Side-chain swaps in a minibinder against the hemin transport protein HemS

The target is the bacterial hemin transport protein HemS.

Target sequence: MNTLVGDLKEKWAQLKAEMPHLRIRNAAEQLGVSEADLLVTNIGEGVTVLNPDFAGILTDVQQLGKVMALTRNDECVHERKGTYLNGDFSSPHAQLFVGEDIDLRIFLSSWKHAFAVVEGDKKSLQFFGKDGLALHKIYLTKDSNADAFDTITDKYKADVQNQEFVFEALAPKAAEKPDTDIDVEAFRKEWSELKDTHDFFAMTRKYGVTRTQALRLASDEFVTKIDPSKVVTLLETASERKLPIMVFVGNRGIIQIHTGEVNKVLWYNTWINVMDPDFNLHLDTEKIAEAWVVKKPTEDGLVHAVEVFNKDGEFIAQFFGKRKPGMPELQEWKDLVAELEK

Starting binder sequence: GKELVKDLARQVFTYGSKDALPELLRYIFVDGRDNLQDIADGLIEFYSQANDTEKAHAIDFLSQVFKISKDKARALLEGNADELKALIEAN

All structures and binding changes described here are computational predictions, not laboratory measurements.

1. The first round puts phenylalanine in place of Leu25, a residue of the binder's second helix that rests against the target's Asn273, Met275 and His282. Predicted binding stays about where it was, and the starting design is kept. The ring keeps these partners and also reaches the target's Leu266 and Tyr268, while the binder's Val30 loses touch with Met275. The site seems to have room for a larger nonpolar group without rewarding it.

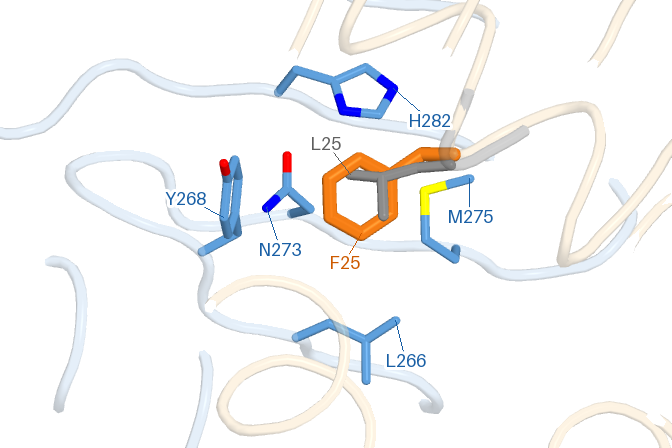
Phenylalanine in place of Leu25 beside the target's Leu266, Tyr268, Asn273, Met275 and His282, with the old side chain gray, the new one orange and target residues blue. Dashes in these pictures mark polar contacts in a single prediction; some don't hold up in repeat predictions, and the text doesn't count them.

2. The next swap is glutamate in place of the same Leu25. Carrying it, the binder forms a predicted interaction far weaker than that of the best design so far, and leucine stays. Glutamate hydrogen-bonds to the target's Asn273 and still meets Met275, but no longer His282. One hydrogen bond probably cannot repay the cost of stripping water from a charged group at a site that suits leucine and phenylalanine.

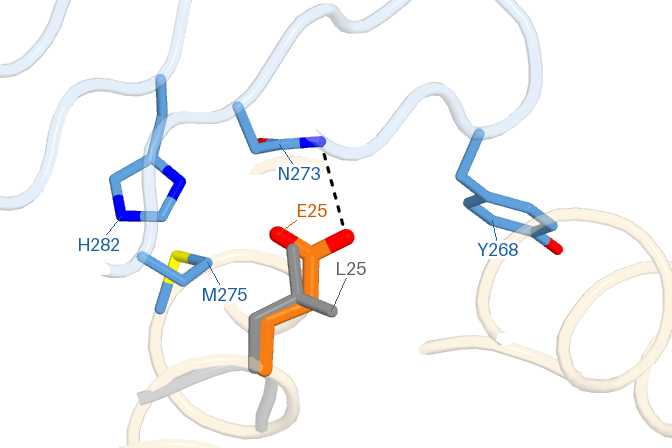
Glutamate in place of Leu25, with the target's Tyr268, Asn273, Met275 and His282.

3. Asparagine is tried in place of Leu21, which lies in the binder's second helix against the target's Tyr268 and Trp271. Once this swap is made, the binder is expected to grip more loosely than the best design so far, so it is dropped. Asparagine retains Tyr268 but loses Trp271, and the binder's Asp19 and Leu25 each give up a contact. A polar amide is likely a poorer cover for these aromatic rings than leucine.

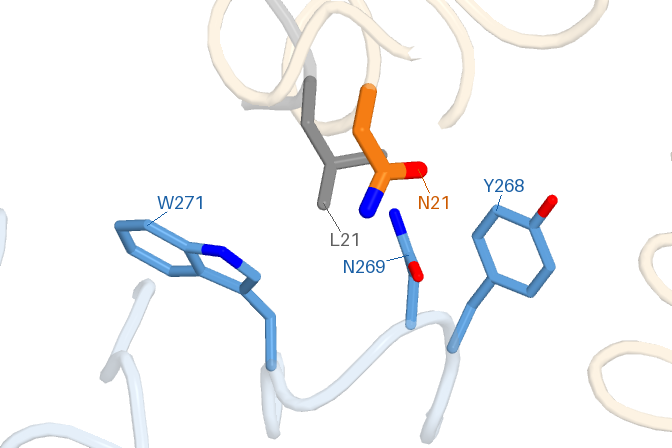
Asparagine in place of Leu21, with the target's Tyr268, Asn269 and Trp271.

4. This round puts asparagine in place of the binder's Pro22, which touches the target's His282 from the second helix. Computed binding is essentially unchanged, and proline remains. Asparagine adds a hydrogen bond to His282, but the binder's Leu25 parts from that histidine and its Phe29 from the target's Lys264. The gain and losses may cancel, or the new bond may be worth little more than those both groups could make with water.

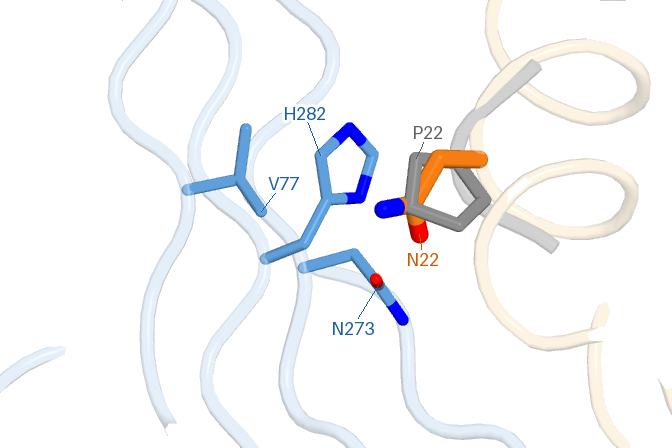
Asparagine in place of Pro22, with the target's Val77, Asn273 and His282.

5. Methionine goes in place of Arg26, a second-helix binder residue that forms a salt bridge with the target's Glu79. The modelled interaction is weaker than that of the best design so far, and arginine is retained. Methionine settles against the target's Met275, Asn280 and His282, but cannot pair with Glu79. Among several shifts nearby, the binder's Asp19 loses its salt bridge to the target's Arg72. The new packing apparently does not make up for the lost charge pairing.

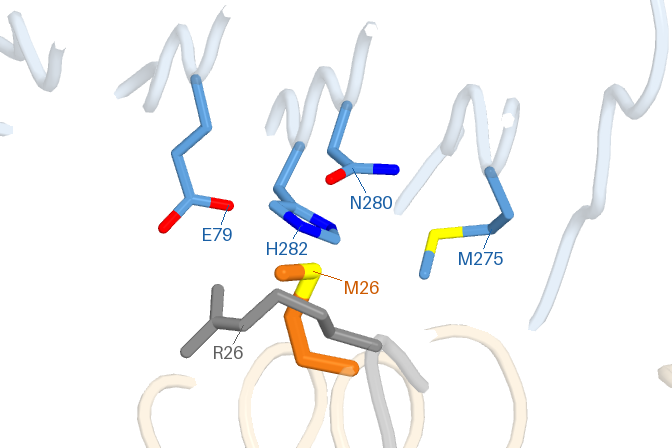
Methionine in place of Arg26, with the target's Glu79, Met275, Asn280 and His282.

6. Phenylalanine is tried in place of the binder's Pro22, whose partner is the target's His282. The binder is predicted to hold the target more tightly, and this variant becomes the best design so far. The ring contacts the target's Trp271 as well as His282, although the binder's Leu25 leaves that histidine. In the binder's fourth helix, Gln64 now meets the target's Trp267, and Val65 meets Leu266. A broad aromatic side chain probably fills space between Trp271 and His282 that neither proline nor asparagine spans.

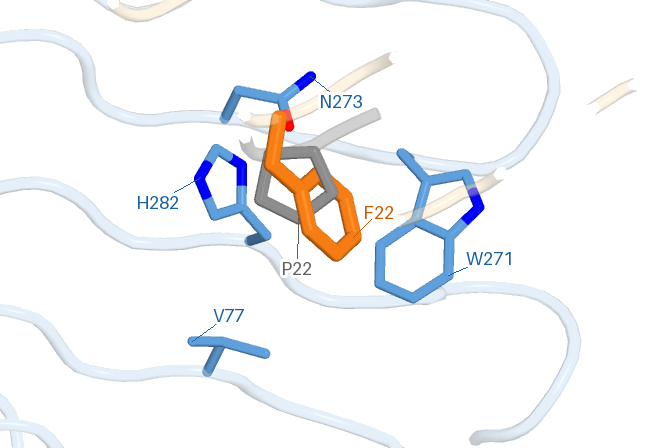
Phenylalanine in place of Pro22, with the target's Val77, Trp271, Asn273 and His282.

7. With Phe22 carried forward, leucine goes in place of Phe61, which rests on the target's Tyr268 from the binder's fourth helix. Predicted binding falls sharply, and the swap is discarded. Leucine still touches Tyr268, but the binder's Phe29 loses the target's Met275, and its Gln64 loses Trp267. The phenyl ring may both fit the tyrosine better and brace neighbouring binder side chains.

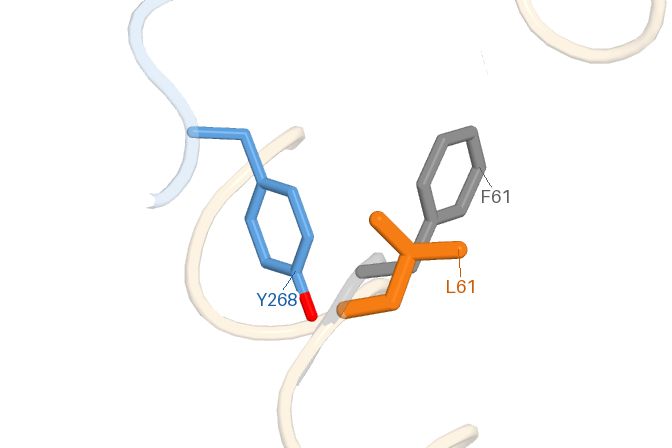
Leucine in place of Phe61, with the target's Tyr268.

8. This round puts phenylalanine in place of Leu8, in the binder's first helix, which only grazes the target's His21. The computed interaction about matches that of the best design so far, which stands. Phenylalanine finds no lasting partner on the target, so this position likely contributes little with either residue.

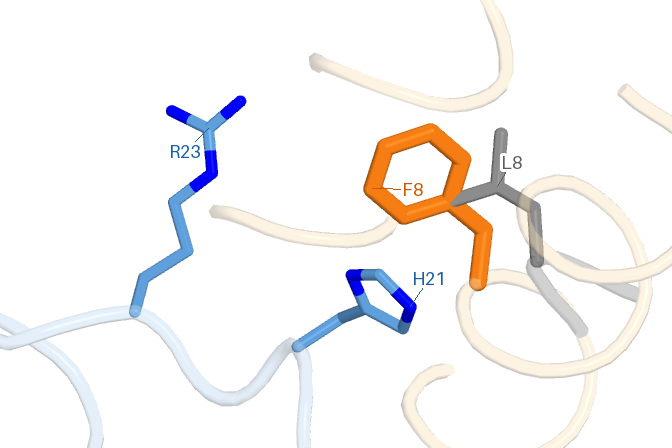
Phenylalanine in place of Leu8, with the target's His21 and Arg23.

9. Tyrosine is tried in place of Phe13, a first-helix binder residue at the fringe of the target's Tyr268. The expected grip is about as tight as before, and the swap is not kept. Tyrosine remains just as marginal a contact, although the binder's Val12 now reaches Tyr268. The added hydroxyl appears to have nothing useful to bind.

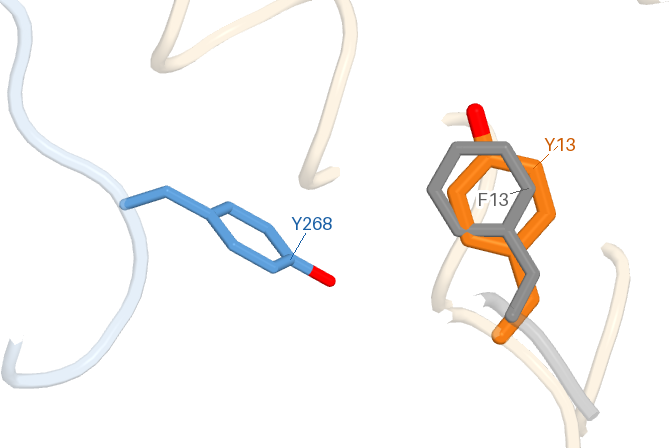
Tyrosine in place of Phe13, with the target's Tyr268.

10. Valine goes in place of the binder's Phe61, the ring lying against the target's Tyr268. Modelled binding drops steeply, so phenylalanine stays. Valine still contacts Tyr268, and the binder's His57 and Arg26 gain hydrogen bonds to the target's Tyr268 and Asn280, respectively. However, the binder's Leu21 loses Trp271, and its Gln64 again loses Trp267. Together with leucine, this suggests that nonpolar character is not enough here, and that the ring's size or flat shape matters.

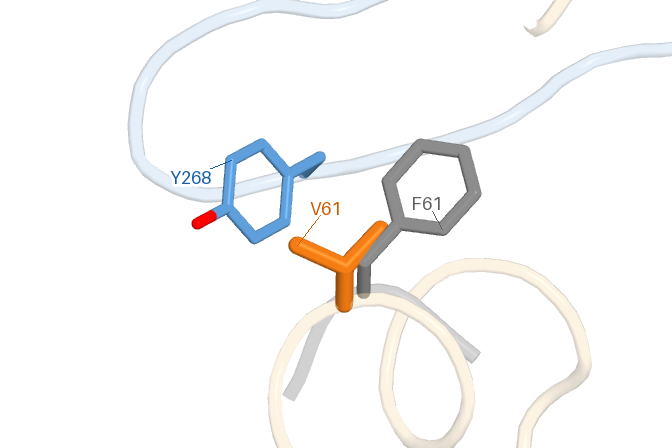
Valine in place of Phe61, with the target's Tyr268.

11. The next swap is glutamine in place of Asp19, which sits early in the binder's second helix against the target's Arg23. The predicted interaction is comparable to that of the best design so far, and aspartate is retained. Glutamine lies against Arg23 in its turn. Despite the basic surroundings, a negative charge seems dispensable at this position.

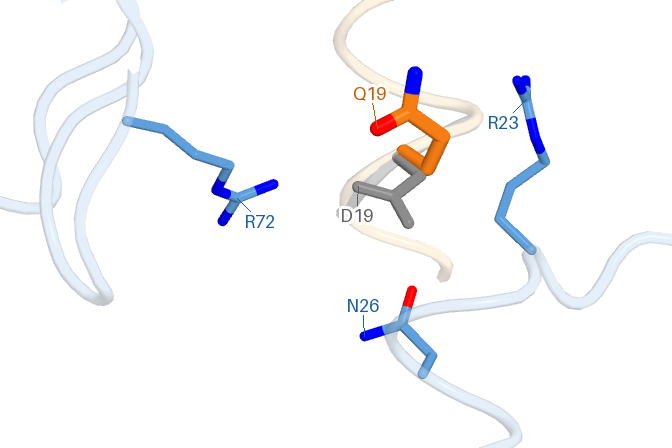
Glutamine in place of Asp19, with the target's Arg23, Asn26 and Arg72.

12. Aspartate is tried in place of Ser17, in the loop between the binder's first two helices, which at this stage has no persistent contact with the target. The binder is expected to grip more tightly, and the variant becomes the best design so far. Aspartate nestles against the target's Arg23 and Asn26, hydrogen-bonding to the backbone of the former and to the latter. The binder's Glu23 also gains a salt bridge with the target's Lys122. The carboxylate probably anchors the loop by reaching donors that the shorter serine cannot hold reliably.

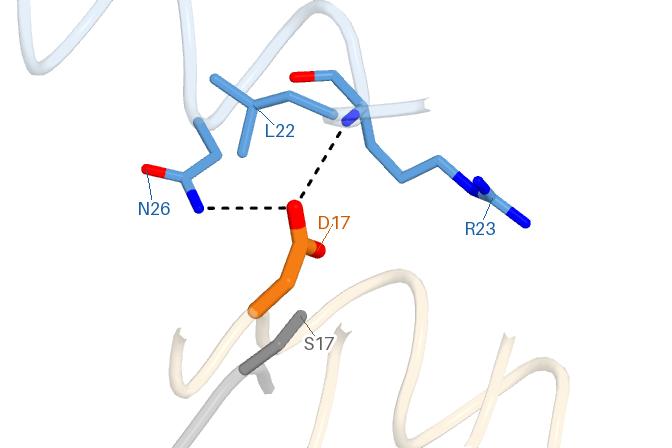
Aspartate in place of Ser17, with the target's Leu22, Arg23 and Asn26.

13. With Asp17 and Phe22 both present, glutamate goes in place of Asp60, a fourth-helix binder residue that just brushes the target's Tyr268. Computed binding holds level, and the swap is set aside. Glutamate skims Tyr268 and Asn269, while the binder's Gln64 loses a hydrogen bond to that asparagine. The extra length seems to leave this residue at the margin of the interface.

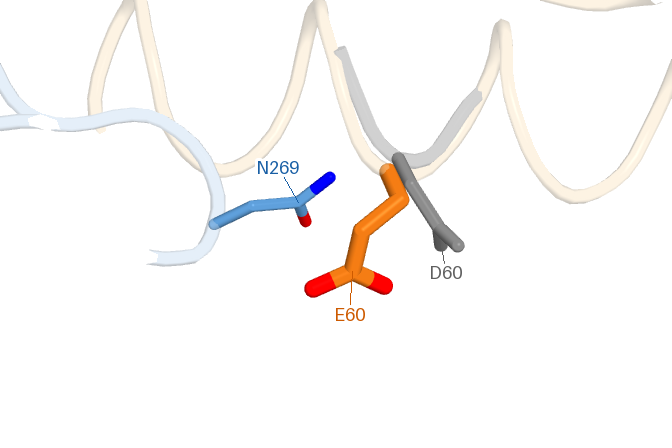
Glutamate in place of Asp60, with the target's Asn269.

14. This round puts the original proline in place of the binder's Phe22, which now contacts the target's Val77, Trp271 and His282. The modelled interaction is weaker than that of the best design so far, and phenylalanine stays. Proline reaches only His282, and the binder's Asp17 no longer lies against the target's Arg23. The ring's wider coverage thus appears to matter even with Asp17 present.

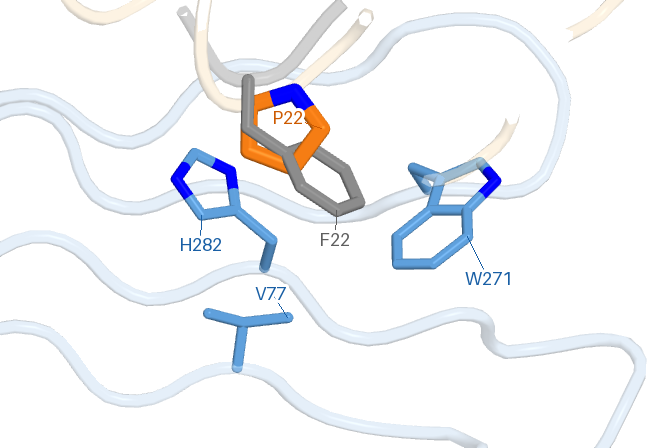
Proline in place of Phe22, with the target's Val77, Trp271 and His282.

15. Alanine is tried in place of Asp31, which forms a salt bridge with the target's Lys81 from the end of the binder's second helix. The predicted grip loosens, so the swap is dropped. Alanine makes no sustained contact, and farther away the binder's Phe22 loses the target's Val77, while its Asp17 stops resting against Arg23. The missing charge pair is the simplest explanation, and it may help seat the whole helix.

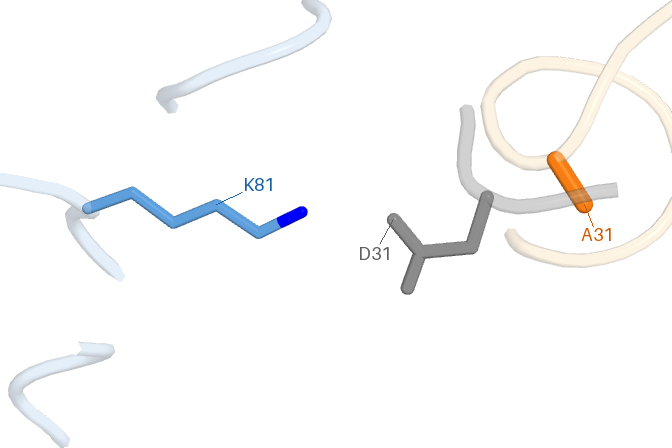
Alanine in place of Asp31, with the target's Lys81.

16. Threonine goes in place of the binder's Phe22, the ring touching the target's Val77, Trp271 and His282. Predicted binding goes down, and phenylalanine is kept. Like proline, threonine contacts only His282, and a new contact between the binder's Glu23 and the target's Arg23 does not compensate. A small side chain probably leaves too much of this site uncovered.

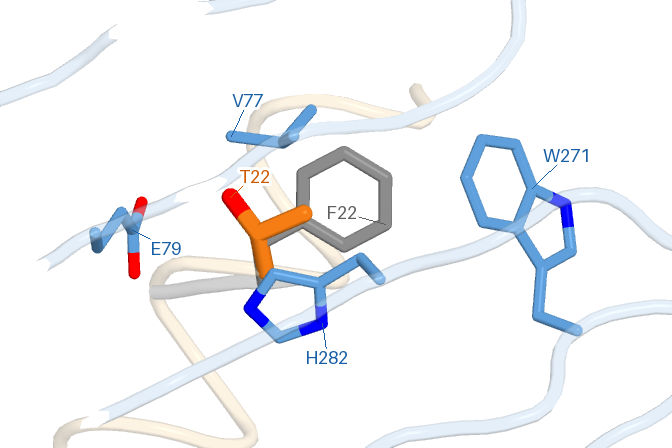
Threonine in place of Phe22, with the target's Val77, Glu79, Trp271 and His282.

The best design overall carries aspartate in place of Ser17 and phenylalanine in place of Pro22. Its interface is modelled with confidence, and it is predicted to bind far better than the starting design.

Final binder sequence: GKELVKDLARQVFTYGDKDALFELLRYIFVDGRDNLQDIADGLIEFYSQANDTEKAHAIDFLSQVFKISKDKARALLEGNADELKALIEAN

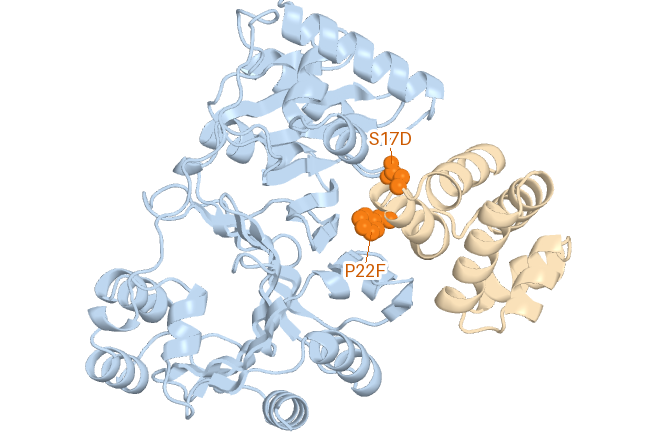
The whole final complex, with the target pale blue, the binder pale orange and the side chains that differ from the start as orange spheres.

The predictions favor a binder that covers the target's aromatic and nonpolar strand surface with well-fitted hydrophobic side chains. This means phenylalanine at binder position 22 against Val77, Trp271 and His282, phenylalanine at 61 against Tyr268, leucine at 21 against Tyr268 and Trp271, and leucine or phenylalanine at 25 beside Met275. The binder's Phe29 and Val30 extend this patch, although neither is tested by a swap.

Around that core, the predictions favor specific polar pairings: aspartate at binder position 17 for the target's Arg23 and Asn26, arginine at 26 for Glu79, and aspartate at 31 for Lys81. Binder positions 8, 13, 19 and 60 tolerate the swaps tried but gain nothing from them. The changes to avoid, on these predictions, are a negative charge at 25, a smaller aliphatic residue at 61, a polar residue at 21, a small one at 22, and the removal of either salt bridge at 26 or 31.